Designing a minibinder for Protein ARV

The binder covers a largely helical surface of Protein ARV, where oily and aromatic side chains lie between charged edges. It starts as a 65-residue minibinder with two helices.

Target sequence: MMKRNYMCVNCMEPSTSLYQRYSEGVIRLSNCKKCGEVVDKYVEYDTMLVVIDLIIHNISAYRHLLYNMKIQSHFRLAVIFLFCDAYDKWISGRTGVYNIYDLEWIFYKSLLQSSIEMGTYVGLIVLCEVVFHSHRLERIAAVTKGTIIGYYGNVAVVFSIIFRLSNEFSYRFVTQFFIFISHFQVQRTLYPKLPAAVNFTIVTCGVVASMASGFLCRHLLEY

Starting binder: ERIIRNERREKREELQKEFIKALIEVFERMSKIVSKNGKISSKQLKKFIIEIFKIMIVYKIKYRK

In silico complex, binder last:
Amino acid sequence: MMKRNYMCVNCMEPSTSLYQRYSEGVIRLSNCKKCGEVVDKYVEYDTMLVVIDLIIHNISAYRHLLYNMKIQSHFRLAVIFLFCDAYDKWISGRTGVYNIYDLEWIFYKSLLQSSIEMGTYVGLIVLCEVVFHSHRLERIAAVTKGTIIGYYGNVAVVFSIIFRLSNEFSYRFVTQFFIFISHFQVQRTLYPKLPAAVNFTIVTCGVVASMASGFLCRHLLEY
Amino acid sequence: ERIIRNERREKREELQKEFIKALIEVFERMSKIVSKNGKISSKQLKKFIIEIFKIMIVYKIKYRK
């Protein structure tokens, strides 16, 4: 029975190793038995290559990130991405507010809206896993972690702050489109056997439901 | 084989530096406009977004080699 701790970033064939130690201090990268390519080229390269390839939406980088890297604290990532999104909403919604108390309440409402939006999307993806696929806790945790990572584009709020872009439509459209593509690549990585059209539909439905839940939350909170 | 692998690594590192340098130049121009005018106009922002996408596409094309 083969240990399947890793995946080929090119063809998704399971692999038991990323490299083989030839001698002390010398390693040789493992080749995939199915496609013949190096199982994970990112092992040899630095973190910058992974980051750049994620930004250009190269599927190999997503496969490396989700299957071959050990991401220890998806809860911390969820919190970071949540606060980035809430802060972006807060900057946009605080126009004309003079009372420091009301300003804080707008942030808390923005945080709640962002929590509901993220919870709706992640919840729907996990529900689809539970209903249509395995019920294994290990797999459910992996799907949850991967789906949370798809929100990494939320850190783009830094550019909104630096360049004062919070009210620009072009910025909002481009960042939302970027995040949508990130979720799509995550979906394709988590469900490689599903057709691309099915994955696109799932992501689209999830994003629409997330937006709808956010608008309802905003209406009920009257902000 | 080791020499060929080192040349490939050096070319990849050069591509990364070229990509990062191009992005930094765009961000520097954006920063200068914000410093001088207080904000970036919608037309200017659209042009910068397009320029950034072009930089990403060029890197993706060169990276395939």

All structures and binding effects here are model predictions, and experiments might show otherwise. Each variant is compared with the working design, the best so far, and its mutations carry forward only where stated.

Q: What's the predicted binding verdict on R12Q, F53L and K60Q?

A: Indifferent: no real change. Binder Gln12 gives up arginine's hydrogen bond to target Tyr45, but touches target Leu49 and removes a positive charge near target Lys41, possibly an even trade. Binder position 60 still meets target Ile56, and position 53 has no steady partner either way.

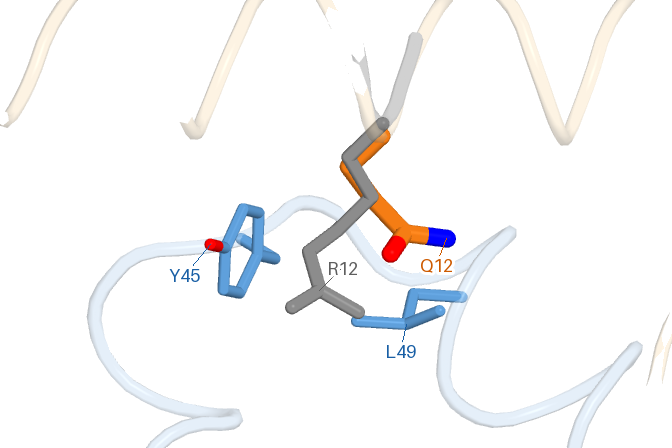
R12Q near target Tyr45 and Leu49, with the old side chain gray, the new one orange and target residues blue. Here and below, any dashes link polar atoms that lie close in one sampled model; the description keeps to bonds found in a majority of the models.

Q: Is the binder expected to be worse after Q16M, F19R, F27P and S31K?

A: Yes, far worse, and it cannot be placed reliably. Binder Gln16 and Phe19 normally cover target Ile52, while binder Phe27 meets target Phe159 and Phe163. Adding charge to this oily face and proline within a helix could each be disruptive.

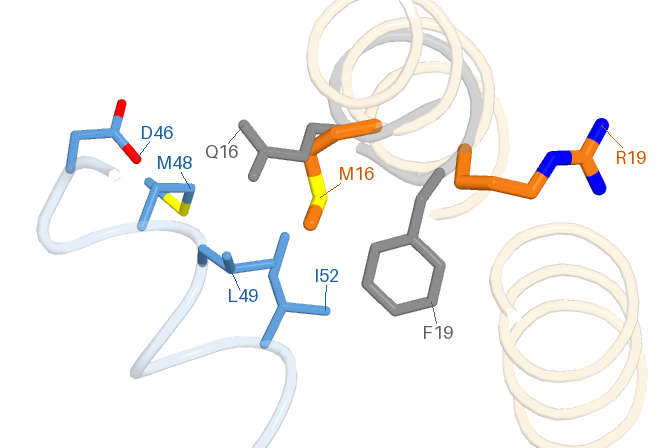
Q16M and F19R beside target Asp46, Met48, Leu49 and Ile52.

Q: Is the E1P, N6L, K46L variant an improvement over the working design?

A: Yes, a predicted improvement, and all three mutations carry forward. None of the old residues has a steady partner. Now the pose shifts: binder Pro1 rests on target Arg28, and binder Leu6 and Arg2 form backbone hydrogen bonds with target Gly25 and Leu29, respectively. Binder Leu46 finds no lasting contact, so the gain may come from the N-terminus pairing with a target strand.

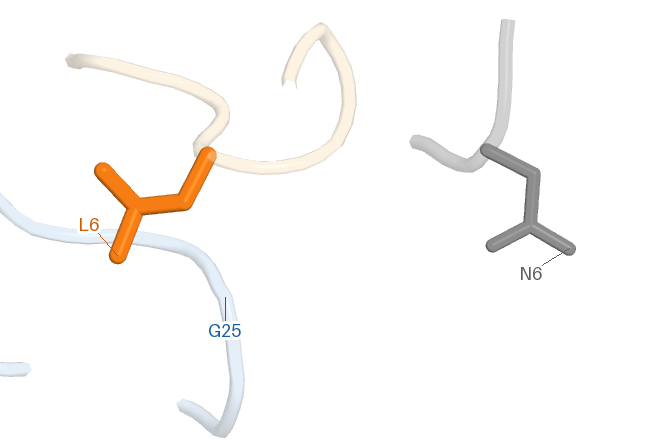
N6L beside target Gly25.

Q: Up, down or flat: how do P1V, I40V and M56R affect modelled binding?

A: Sharply down, with no dependable pose. Binder Met56 ordinarily sits against target Ile52 and Ile55, probably a poor home for arginine's charge. Disturbing binder Pro1 at target Arg28, or binder Ile40 at target Phe163 and Leu165, may contribute.

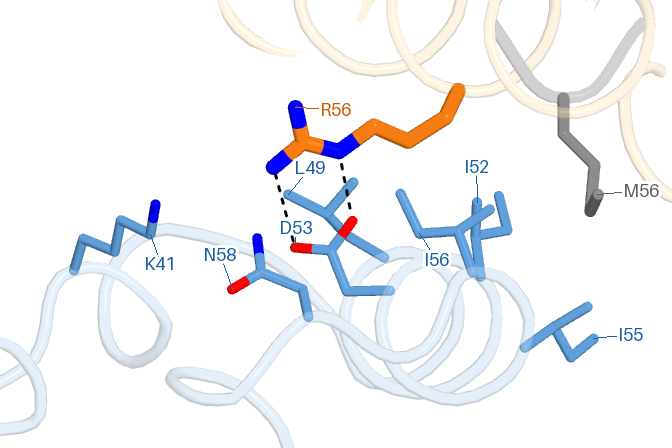
M56R among target Ile52, Asp53, Ile55 and Ile56.

Q: What's the computed verdict on L6R, I20V, L45W and K60L?

A: Unfavorable: much weaker predicted binding. Binder Trp45 reaches additional residues, but binder positions 6 and 2 lose their backbone bonds to the target. Binder Val20 also leaves target Met48, and binder Leu60 cannot keep lysine's salt bridge to target Asp53. These losses seem to outweigh the larger ring's reach.

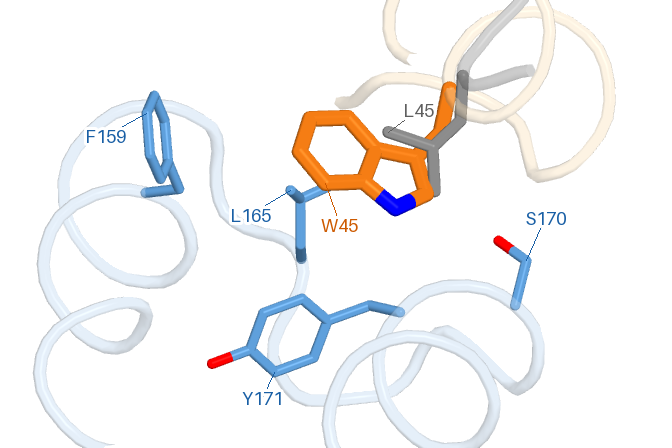
L45W among target Phe159, Leu165, Ser170 and Tyr171.

Q: Do I4V, R12E and Y63I make a worse binder?

A: No, it is predicted to bind about the same. Binder Val4 keeps the backbone bond to target Ile27, which needs no particular side chain. Binder Glu12 brings a like charge near target Asp46, and binder Ile63 loses tyrosine's hydrogen bond to that residue's backbone. The contacts don't explain why this costs so little.

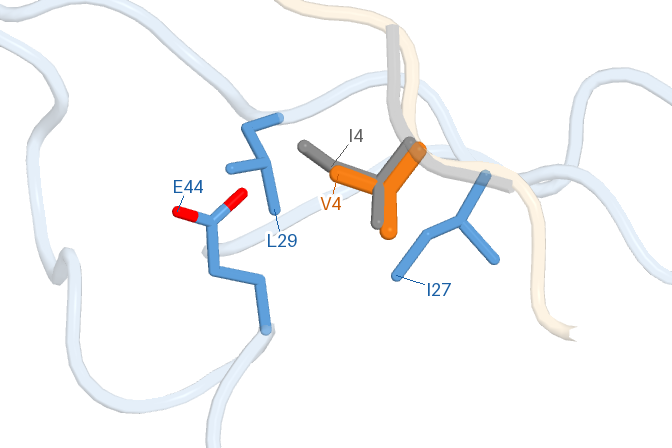
I4V alongside target Ile27, Leu29 and Glu44.

Q: Do L6I, Q16N, F19L and L45Q improve on the working design?

A: No, they are a predicted step backward. Binder Ile6 loses target Gly25, and binder Leu19 keeps target Met48 but not Ile52. Binder Asn16 preserves a hydrogen bond to target Asp46. Binder Gln45 adds bonds to target Ser170 and Tyr171, apparently too little compensation.

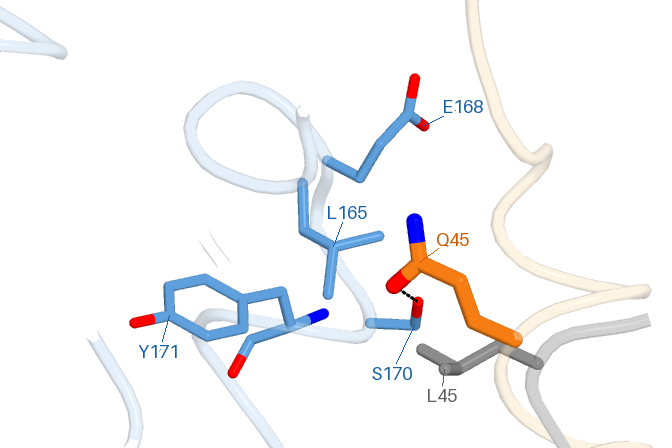
L45Q among target Leu165, Glu168, Ser170 and Tyr171.

Q: Up, down or flat: where do F27L, Y59K and Y63K send predicted binding?

A: Far down. Binder Leu27 no longer reaches target Phe159. Binder Lys59 gains a salt bridge to target Asp46 but leaves target Met48, while binder Lys63 loses its hold on that aspartate. One charge pair seemingly cannot replace the broad surfaces of these rings.

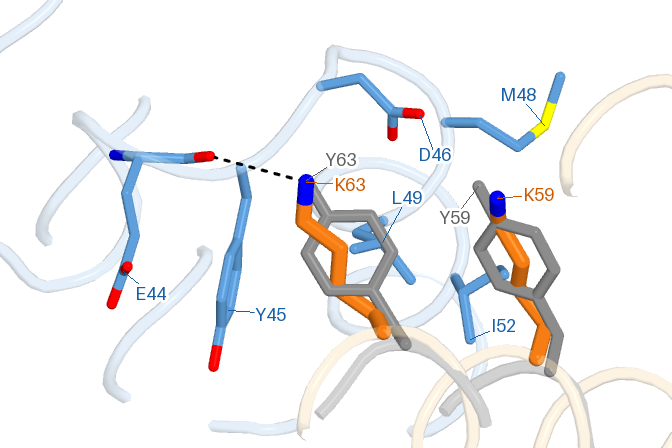
Y59K and Y63K near target Tyr45, Asp46, Leu49 and Ile52.

Q: What's the verdict on F19Y, F27N, G38T and S42R?

A: Unfavorable: much weaker modelled binding. Binder Tyr19 keeps phenylalanine's partners, but the small, polar binder Asn27 loses target Phe159, and binder Arg42 drops serine's hydrogen bond to target Ser170. Those losses are plausible causes, though neither is tested alone.

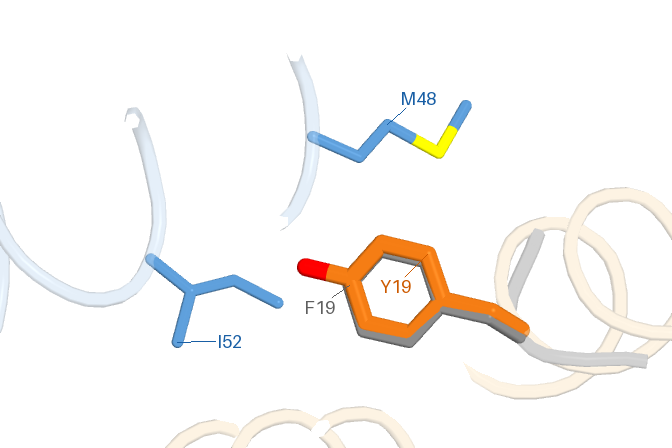
F19Y beside target Met48 and Ile52.

Q: Is the binder worse after R2L, Q16H and Y63L?

A: No, computed binding is about the same. Binder Leu2 loses a salt bridge to target Glu44 but keeps the backbone bond to target Leu29. Binder His16 still bonds to target Asp46, and binder Leu63 still covers target Tyr45 and Leu49, suggesting that nonpolar bulk can suffice there.

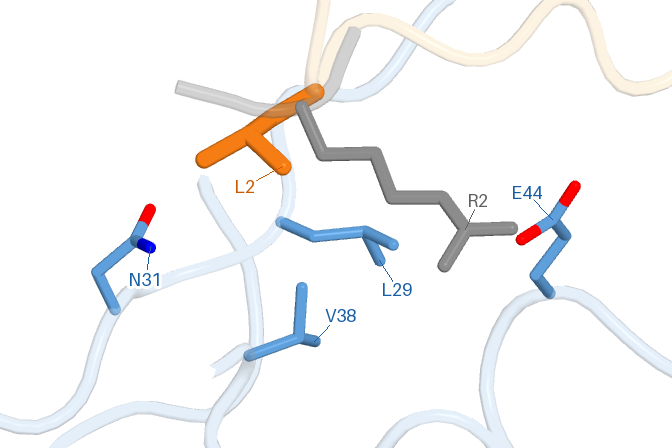
R2L near target Leu29, Val38 and Glu44.

Q: Is the R5S, Q16N, K32E, K60S variant an improvement?

A: Yes, it is predicted to bind better, and all four mutations are kept. Binder Ser60 replaces lysine's salt bridge to target Asp53 with a hydrogen bond. Binder Arg64 now pairs with that aspartate and bonds to target Tyr42, perhaps because serine leaves room. Binder Asn16 still holds target Asp46, to which binder Tyr63 adds a bond. Binder Ser5 and Glu32 have no steady partners, and some N-terminal contacts lapse.

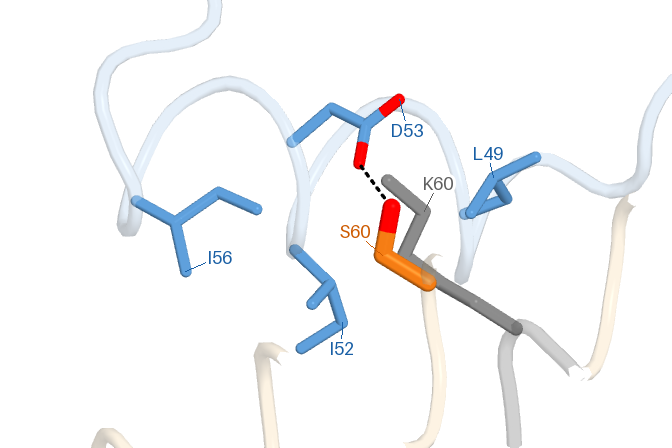
K60S near target Leu49, Ile52, Asp53 and Ile56.

Q: Up, down or flat: what do R8L, F19D and F27Y do to expected binding?

A: Steeply down. Binder Asp19 loses target Met48 and Ile52, oily residues ill suited to a carboxylate. Binder Tyr27 keeps target Phe163 but trades Phe159 for Ile162, which may also matter. Binder position 8 gives up only a glancing contact.

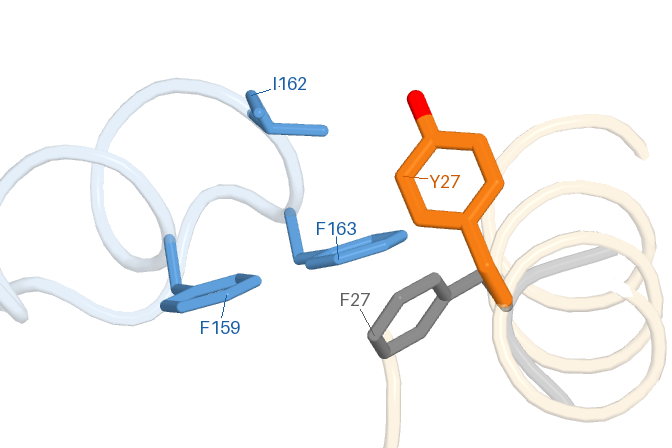
F27Y beside target Phe159, Ile162 and Phe163.

Q: What's the verdict on M30K, V34E, F53G and S60D?

A: Unfavorable: far weaker predicted binding, with no trustworthy placement. Charges replace binder Met30 and Val34, which cover target Phe163. Glycine removes the ring that now lies against target Ile55, Ile56 and Phe178, and binder Asp60 would face target Asp53, a like charge. Any of these could hurt.

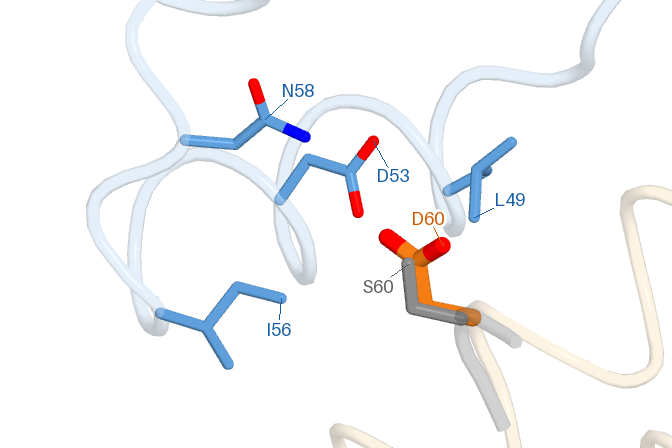
S60D near target Leu49, Asp53, Ile56 and Asn58.

Q: Is binding worse with R2E, F19Y, M30H and I49V?

A: Yes, it is predicted to be far worse. Binder His30 loses methionine's contacts with target Phe159 and Phe163, the shorter binder Val49 only grazes target Val174, and binder Glu2 leaves target Leu29. Binder Tyr19 again keeps its partners, so thinner hydrophobic packing elsewhere is a likely cause.

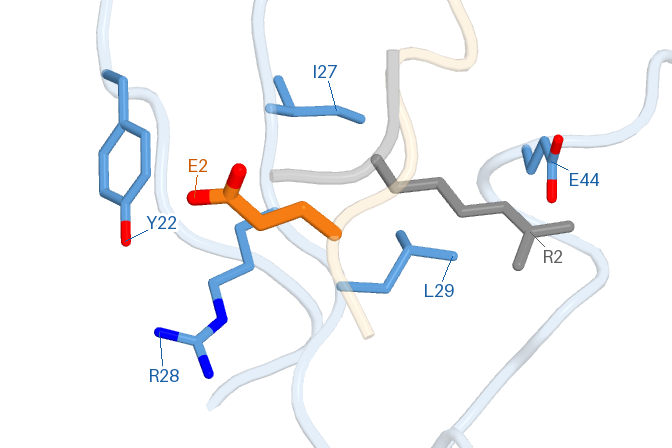
R2E near target Arg28, Leu29 and Glu44.

Q: Do R2K, M30Y, I49W and Y63R improve the working design?

A: No, they are a large computed step backward. Binder Arg63 forms a salt bridge with target Asp46 but leaves target Tyr45. Binder Trp49 reaches target Phe159, while binder Tyr30 loses both target phenylalanines. Bulkier side chains may fit poorly where flexible methionine settles in.

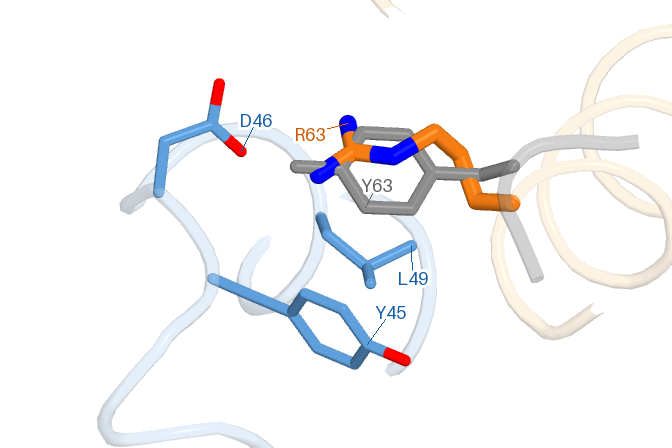
Y63R beside target Tyr45, Asp46 and Leu49.

Q: Up, down or flat: how do R2K, M30Q, I57F and R64M affect predicted binding?

A: Down. Binder Lys2 bonds to target Leu29 and Glu44, and binder Phe57 retains target Ile56. However, binder Gln30 loses target Phe159, binder Met64 forfeits the links to target Tyr42 and Asp53, and binder Tyr59 loses its packing. The N-terminal gains apparently cannot cover this.

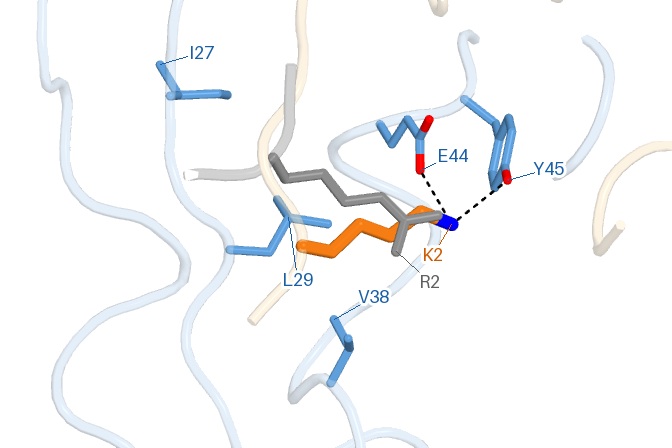
R2K near target Ile27, Leu29 and Glu44.

The best design overall carries E1P, R5S, N6L, Q16N, K32E, K46L and K60S. It is predicted to bind far better than the start, with a confidently modelled interface.

Final binder: PRIISLERREKREELNKEFIKALIEVFERMSEIVSKNGKISSKQLLKFIIEIFKIMIVYSIKYRK

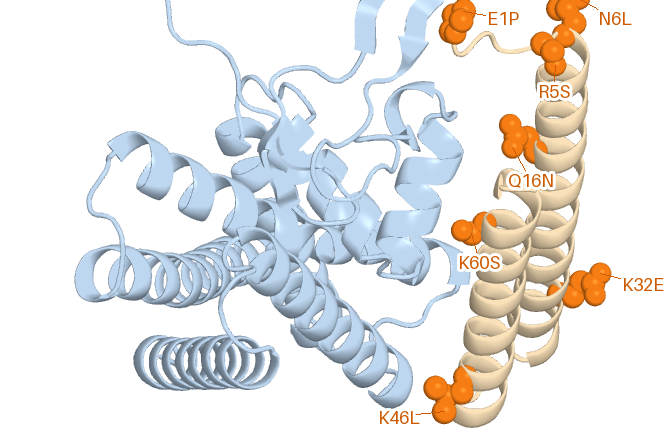
The whole final complex, with the target pale blue, the binder pale orange and side chains changed from the start as orange spheres.

For this target, the predictions favor a continuous hydrophobic face. Binder Phe27, Met30 and Val34 cover target Phe163, the first two also reaching target Phe159. Binder Phe19, Phe53, Met56 and Tyr59 line the target helix from Met48 to Ile56, and aliphatic binder Leu45 and Ile49 meet target Tyr171 and Val174.

At the edges, they favor an N-terminus lying along the target strand, hydrogen bond donors for target Asp46, and small binder Ser60 with positive Arg64 at target Asp53. Binder position 63 appears to accept aromatic or aliphatic bulk.

They argue against charge, proline or glycine in the hydrophobic face, and against trading its packing for a salt bridge. Every variant replacing binder Phe19, Phe27 or Met30 fares worse, though always alongside other mutations, so the cautious choice is to keep those two rings and that methionine.